Design review of a minibinder against aspartate 1-decarboxylase

The target is aspartate 1-decarboxylase from an Acidobacteriota bacterium.

Target sequence: MRTLLHAVIENATVTHVGGSLALRVDAFVLRAAEILPFERVEVVNLTTGEHVQAWVEPAAEGSGEIRIHGGARMGDAIAILAFVHLHEGQTLEHRARFVKLDAENRVTSAT

Starting binder sequence: DLLRETAEELDEILRLAAKWYGVDEDDSVDKYIEAYRSASSEEEAVNKIVELVSLEGYIPRENLEFIVEQVIRYYVEQERSQ

Folding the sequences together gives this model.
């Protein structure tokens, strides 16, 4: 069994802090990244260098909401990383998905 | 009562997950309180709570364990900081 990167949301802007223990992400963004609700993710704060773990919950589609419990302040840039556990025979053709957002958290690239 | 607050948070989160996946789940928090009180360790409490919800076929068990563990630990940390 090997842990591989499944998806990265490369540059999300935090819009809310607190009010939930989850990482709440616009459902359209989750769908573009192929991240399922209630998956475990790593969050890297690109502004401060802090790292936290969270589970994701969907926010309203098109809202641009990126809500984090802690490890970031409003306006911070974060990366959200999802991982997958694959059997060694499955790893040869695996490719991670990369999603880029604009300043309003709208998807600008999904590859 | 921190135990009841923990149980209420668990109920809210796990009911949202059940709703997302179309699973029937009752709205009683008492089952989480009872599971926590009957456990001899945090690990046992987490396992009991995960087994109470019919989500394991929809959400990997380790993700359910992470969620339950994080909620429990959040309220334990609040108690210690009093």
């Amino acid at each position: 069994m090997r842990t591989l990167l499944h998806a990265v949301i490369e540059n999300a802007t935090v819009t809310h802090v607190g009010g939930s223990l989850a990482l709440r992400v616009d459902a359209f963004v989750l769908r573009a990244a192929e991240i399922l609700p209630f998956e475990r993710v790593e969050v890297v704060n690109l502004t401060t260098g802090e790292h936290v773990q969270a589970w994701v919950e969907p926010a309203a589609e098109g809202s641009g909401e990126i809500r984090i419990h802690g490890g970031a302040r409003m306006g911070d840039a974060i990366a959200i990383l999802a991982f997958v556990h694959l059997h060694e025979g499955q790893t040869l053709e695996h490719r991670a998905r990369f999603v880029k957002l604009d300043a309003e958290n709208r998807v600008t690239s999904a590859t | 009562d921190l135990l009841r607050e923990t149980a209420e948070e668990l109920d809210e989160i796990l009911r949202l997950a059940a709703k997302w996946y179309g699973v029937d789940e009752d709205d009683s928090v008492d089952k989480y309180i009872e599971a926590y009180r009957s456990a001899s360790s945090e690990e046992e409490a987490v396992n009991k709570i995960v087994e109470l919800v019919s989500l394991e076929g929809y959400i990997p068990r380790e993700n359910l364990e992470f969620i339950v563990e994080q909620v429990i630990r959040y309220y334990v940390e609040q108690e210690r900081s009093q």

Every structure and binding outcome described here comes from computation, with no experimental measurement behind it.

1. The substitutions p.Ile13Thr and p.Asp27Ala together make predicted binding stronger. In helix 1, the smaller, more polar Thr13 rests against target Trp55 as isoleucine did, while loop position 27 stays off the target. Binder Trp20 gains contact with target Phe38 and binder Val71 with target Trp55, but binder Tyr21 loses its hydrogen bond to the backbone of target Pro37. Neither substitution can be credited alone, and both enter the parent sequence, the best design so far.

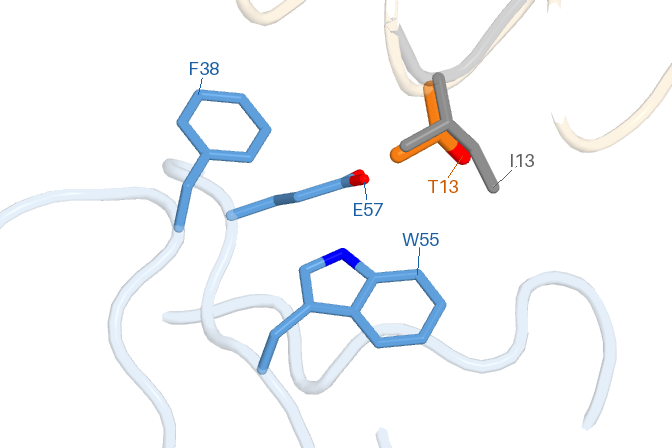
Position 13 with p.Ile13Thr, the old side chain in gray and the new in orange, beside target Phe38, Trp55 and Glu57 in blue. Throughout, dashed lines are the polar contacts of just the one model drawn; the discussion ignores those that don't recur across predictions.

2. With p.Glu9Ile, in helix 1, predicted binding is stronger. The glutamate only grazes target Ser20 and Leu21, and the isoleucine only grazes Leu21. Binder Tyr21 recovers its hydrogen bond, while binder Val71 leaves target Trp55. A hydrocarbon side chain may suit the neighboring leucine better than a charged one, though such light contact explains little. The substitution is carried forward.

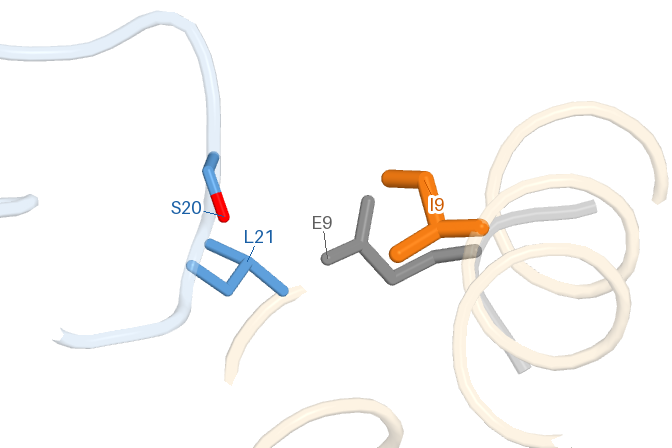
The p.Glu9Ile substitution near target Ser20 and Leu21.

3. Pairing p.Gln70Glu with p.Tyr74Ile, both in helix 4, leaves predicted binding much weaker. Glu70 still lies against target Trp55, but places a charge where a neutral amide was. Binder Tyr74 reaches target Leu21 and His69, whereas Ile74 reaches only Leu21. The cost could come from partly burying a carboxylate, from losing the long aromatic side chain, or from both. The pair is dropped.

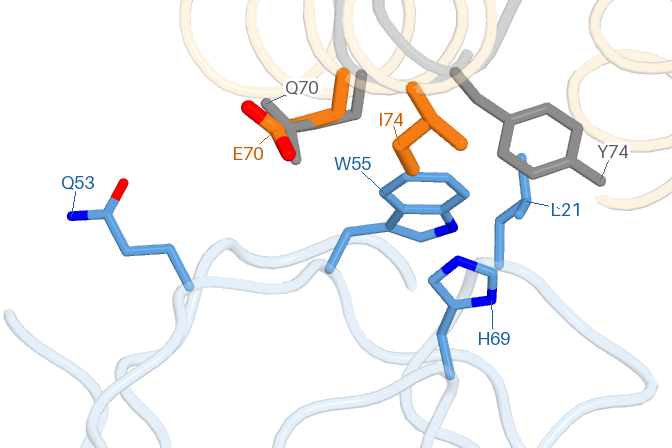
The p.Gln70Glu and p.Tyr74Ile substitutions with target Leu21, Gln53, Trp55 and His69.

4. Predicted binding is about the same after p.Trp20Tyr, in helix 1. Tryptophan lies against target Pro37 and Pro58, while tyrosine keeps only Pro37, and the hydrogen bond from binder Tyr21 disappears. Aromatic faces pack well on proline rings, so the smaller ring may preserve the most useful part of the contact. The parent sequence keeps Trp20.

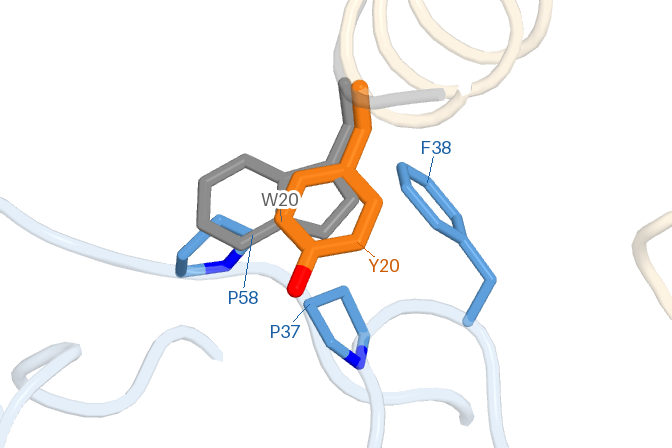
Target Pro37, Phe38 and Pro58 around the binder's p.Trp20Tyr.

5. The helix 4 substitution p.Ile67Leu gives weaker predicted binding. Isoleucine touches both Phe38 and Trp55 of the target, but leucine holds only Trp55, which binder Val71 now also contacts. The two side chains are equal in size and similarly hydrophobic, so shape is the likely issue: moving the branch point seems to break the link between the two target rings. Ile67 stays.

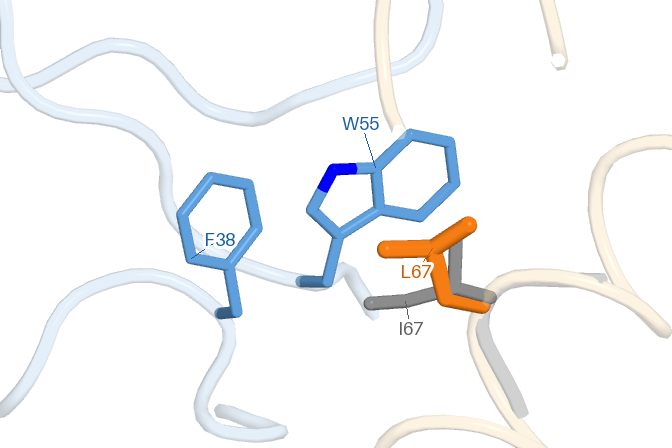
The p.Ile67Leu substitution beside target Phe38 and Trp55.

6. This round combines p.Glu12Pro and p.Asn63His, and predicted binding is much weaker. In helix 4, Asn63 only brushes target Phe38, Glu39 and Arg40, whereas histidine packs against the latter two and hydrogen bonds to the Arg40 backbone. Binder Glu62 adds a salt bridge to target Arg40 and a hydrogen bond to target His85. Position 12 has no lasting target contact in either form, but proline lacks the backbone NH that helix 1 would use there. A distorted helix may outweigh the gains, consistent with binder Leu16 losing target Glu57. Neither substitution is kept.

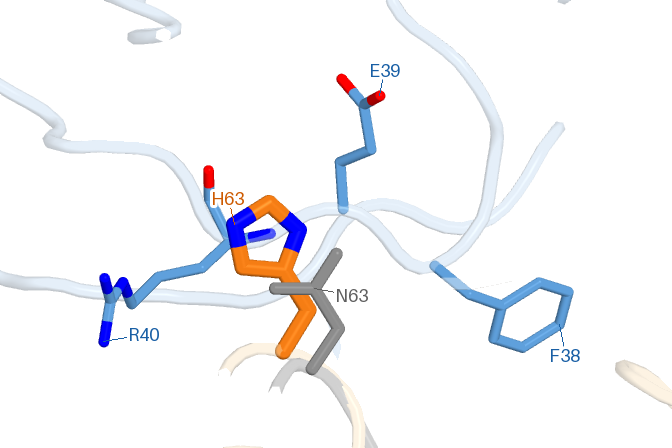
The p.Asn63His substitution with target Phe38, Glu39 and Arg40.

7. Introducing p.Phe66Glu and p.Gln70Ile into helix 4 makes predicted binding much weaker. In the parent sequence, Phe66 covers target Arg40, Gln53, Ala54 and Trp55, and binder Gln70 leans on that same tryptophan. The variant cannot be placed reliably on the target, so its contacts are unknown. Trading a broad ring for a carboxylate is a plausible cause, although the two effects are not separated. Both are discarded.

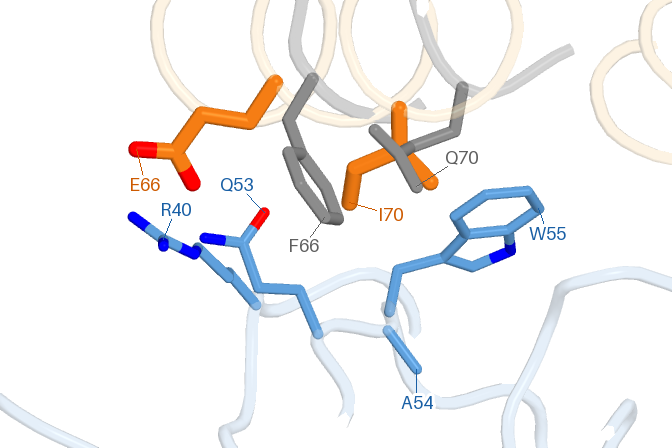
The p.Phe66Glu and p.Gln70Ile substitutions with target Arg40, Gln53, Ala54 and Trp55.

8. Weaker predicted binding follows p.Ile59Ala with p.Asn63Tyr. The binder's loop residue Ile59 touches target Phe38, and the shorter alanine loses that contact. Tyr63 settles against target Phe38 and Glu39, which asparagine only skims, yet binder Trp20 loses target Pro58 and binder Tyr21 loses its hydrogen bond. The new ring apparently fails to compensate, or itself disturbs the fit. The parent sequence stands.

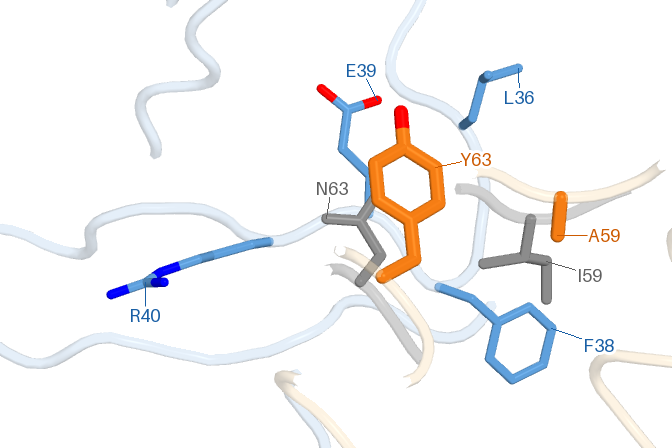
Target Leu36, Phe38, Glu39 and Arg40 alongside the binder's p.Ile59Ala and p.Asn63Tyr.

9. In helix 1, p.Ala17Glu and p.Trp20Met together yield much weaker predicted binding. Position 17 still meets target Phe38, but now with a larger, charged side chain. Met20 keeps target Pro37 and exchanges Pro58 for Phe38, and the hydrogen bond from binder Tyr21 is lost. An acid against a nonpolar ring may be costly, as may the loss of a flat aromatic face at position 20. Neither is retained.

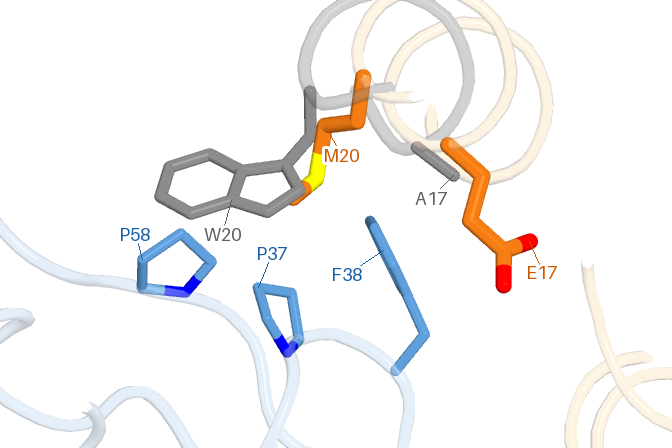
The p.Ala17Glu and p.Trp20Met substitutions near target Pro37, Phe38 and Pro58.

10. On its own, p.Phe66Gln makes predicted binding much weaker. Where phenylalanine spans target Arg40, Gln53, Ala54 and Trp55, glutamine makes only glancing contact with Arg40. Binder Tyr21 also loses its hydrogen bond to target Pro37. This round isolates position 66 and suggests that these target strands need a broad nonpolar surface, which a flexible amide cannot offer. Phe66 remains.

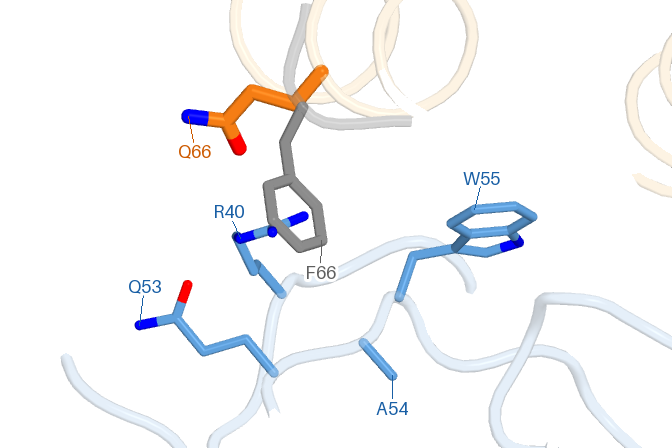
The p.Phe66Gln substitution facing target Arg40, Gln53, Ala54 and Trp55.

11. When p.Leu16Ile accompanies p.Ile59Ala, predicted binding is much weaker. Leu16, in helix 1, lies against target Phe38 and Glu57, whereas isoleucine touches target Pro58 instead. Ala59 again has no stable contact, so target Phe38 loses partners from both the helix and the loop. Uncovering that ring probably matters, though the share due to each substitution is unknown. Both are set aside.

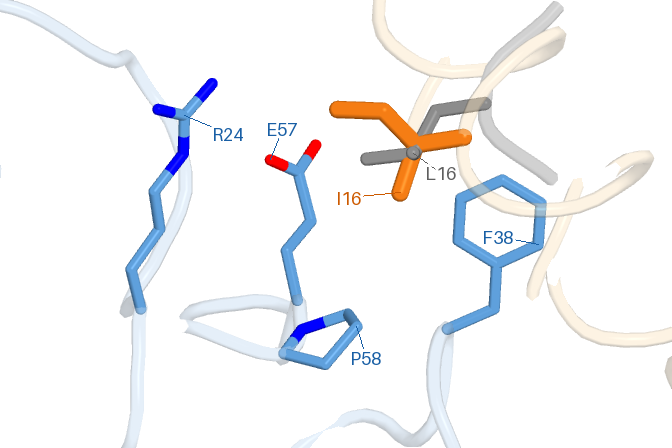
The p.Leu16Ile substitution with target Arg24, Phe38, Glu57 and Pro58.

12. The combination of p.Pro60Lys and p.Glu79Leu produces stronger predicted binding. Neither loop position 60 nor helix 4 position 79 holds a contact with the target, before or after. However, binder Asn63 now packs against target Glu39 and hydrogen bonds to the backbone of target Arg40. Removing a rigid proline might let the nearby end of helix 4 settle closer, and leucine generally favors helices, but neither effect is tested alone. Both join the parent sequence.

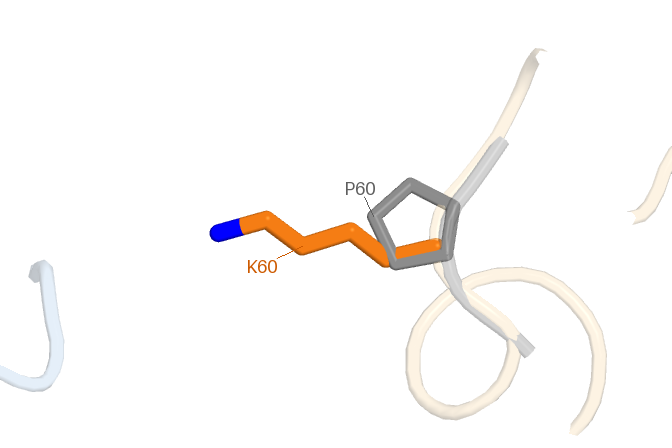
The p.Pro60Lys substitution, with no target residue near enough to draw.

13. After p.Asp1Ser and p.Lys31Ser, predicted binding is essentially unchanged. Position 1 begins the binder chain and position 31 lies in helix 2. Neither the charged originals nor the serines engage the target, which fits the neutral result. The substitutions are not carried forward.

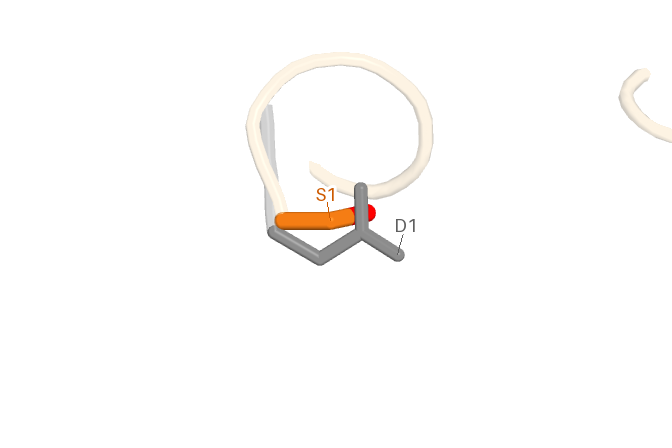
The p.Asp1Ser substitution, with no target residue in drawing range.

14. Making p.Ala7Met in helix 1 and p.Arg73Asn in helix 4 leaves predicted binding about where it was. One adds hydrophobic bulk and the other removes a positive charge, but neither position has a steady partner on the target in either form. The parent sequence is retained.

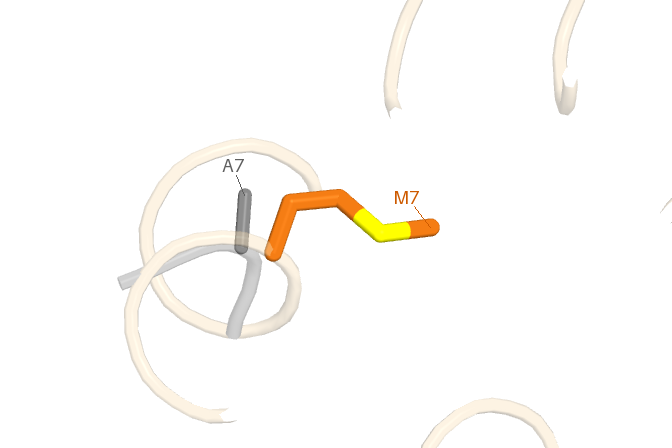
The p.Ala7Met substitution, too far from the target for any of its residues to appear.

15. Predicted binding holds level with p.Asp24Pro and p.Ser40Arg. Both sit in binder loops and form no lasting target contact before or after. Loops often accommodate proline more readily than helices do, which may explain the contrast with round 6. Neither is adopted.

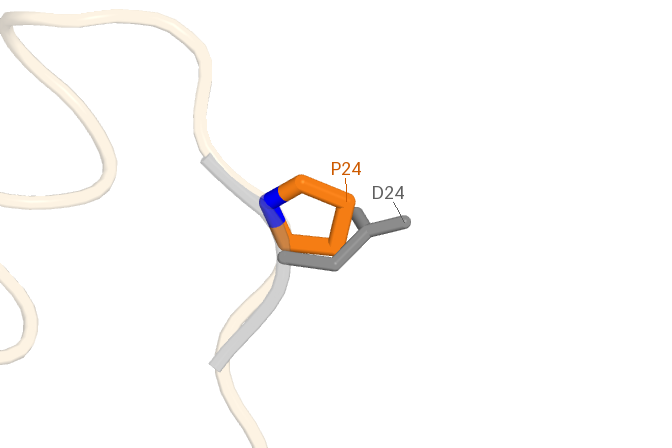
The p.Asp24Pro substitution, with no target residue close enough to show.

16. The single substitution p.Val76Arg makes no appreciable difference to predicted binding. This helix 4 position stays clear of the target as either valine or arginine, so the new charge presumably faces solvent. Val76 is kept.

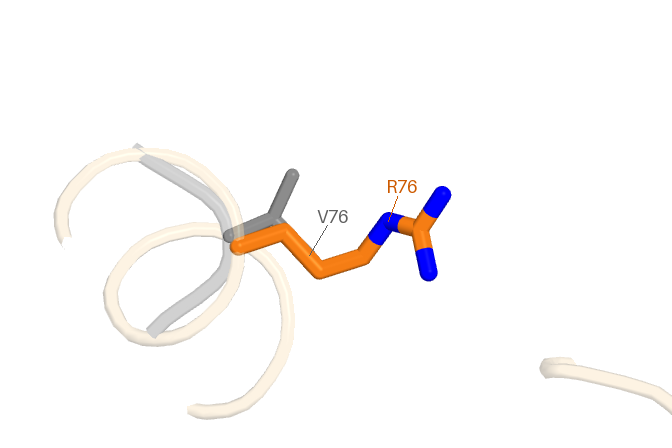
The p.Val76Arg substitution, with no target residue nearby to draw.

17. With p.Phe66His and p.Tyr74Leu, predicted binding becomes much weaker. His66 touches the same target residues as phenylalanine (Arg40, Gln53, Ala54 and Trp55), and Leu74 keeps the tyrosine's contact with target Leu21. Binder Glu62 even gains a hydrogen bond to target His85, so the contacts alone do not explain the drop. The smaller, more polar histidine may cover its patch less well, or leucine may be a poor replacement for the tyrosine ring. The pair is rejected.

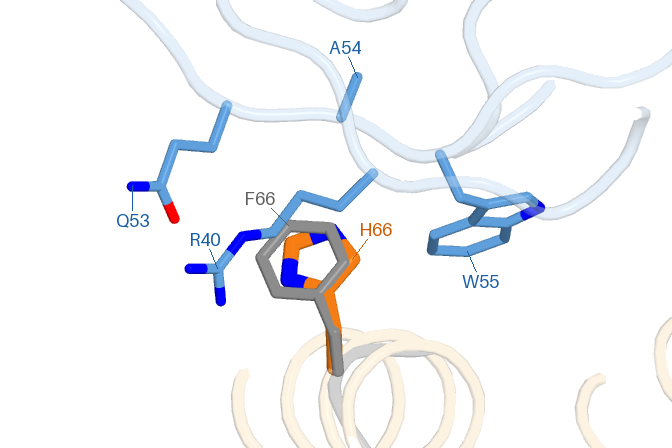
Target Arg40, Gln53, Ala54 and Trp55 around the binder's p.Phe66His.

18. Alone, p.Ala17Asp results in much weaker predicted binding. Aspartate still contacts target Phe38, but brings a carboxylate where a methyl group sat. Binder Tyr21 and Asn63 lose their hydrogen bonds to the target backbone, and Asn63 also leaves target Glu39. The added charge and bulk probably shift the binder, a reading consistent with the glutamate in round 9. Ala17 stays.

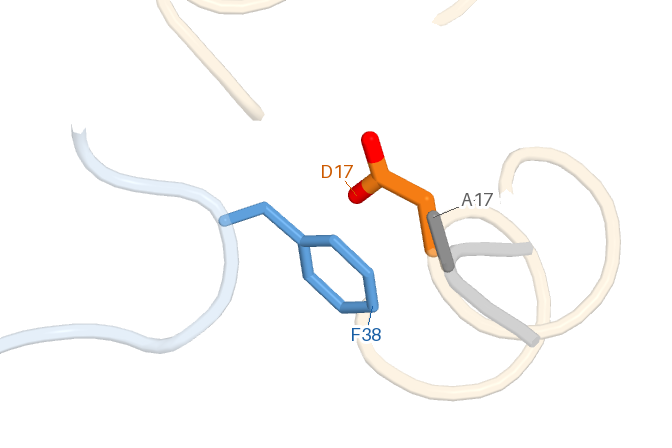
The p.Ala17Asp substitution beside target Phe38.

19. Applied to the current parent sequence, p.Trp20Tyr leaves predicted binding about the same. Tryptophan here touches target Pro37, Phe38 and Pro58, and tyrosine retains Pro37 and Phe38. As in round 4, the contact with target Pro58 appears dispensable when an aromatic ring remains at position 20. The substitution is not taken up.

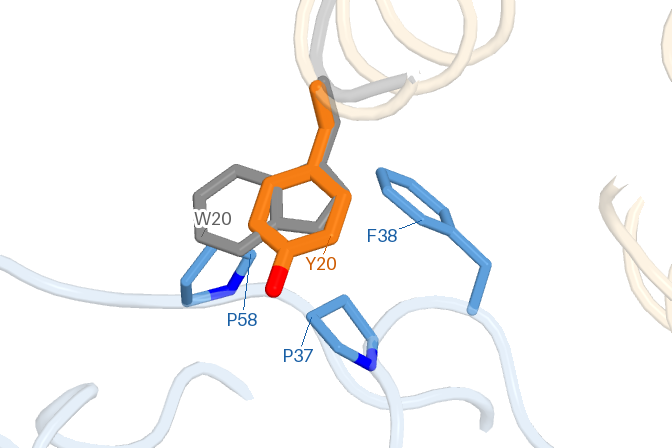
The p.Trp20Tyr substitution with target Pro37, Phe38 and Pro58.

The best design overall comes from round 12 and carries p.Glu9Ile, p.Ile13Thr, p.Asp27Ala, p.Pro60Lys and p.Glu79Leu. Its predicted binding is much stronger than that of the starting binder, and its interface is modelled with confidence.

Final binder sequence: DLLRETAEILDETLRLAAKWYGVDEDASVDKYIEAYRSASSEEEAVNKIVELVSLEGYIKRENLEFIVEQVIRYYVEQLRSQ

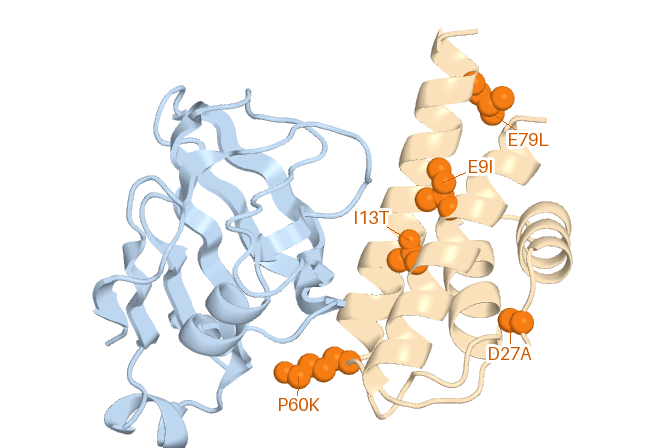
The whole final complex, with the target in pale blue, the binder in pale orange and the side chains that differ from the start as orange spheres.

The predictions favor a binder that covers target Phe38 and Trp55 with closely fitting, uncharged side chains. On helix 4, that means phenylalanine at 66 across the target strands and isoleucine at 67 touching both rings. On helix 1, it means a small alanine at 17 against target Phe38, and either tryptophan or tyrosine at 20 over target Pro37. Binder Leu16 and Ile59 complete the cover of target Phe38, binder Thr13 and Gln70 meet target Trp55, and binder Tyr74 reaches target Leu21, though the evidence for these positions comes only from paired substitutions.

The favored design also has hydrogen bonds from binder Tyr21 and Asn63 to the backbone of target Pro37 and Arg40, respectively, and isoleucine in place of glutamate at position 9. Most changes away from the interface are neutral, although some accompany stronger predicted binding. The predictions argue against an acid at 17, a polar residue at 66 and leucine at 67, and less directly against shortening Ile59 or putting proline into helix 1. Added polar contacts at binder positions 62 and 63 do not rescue the variants that carry a helix proline or lose Phe66 and Tyr74.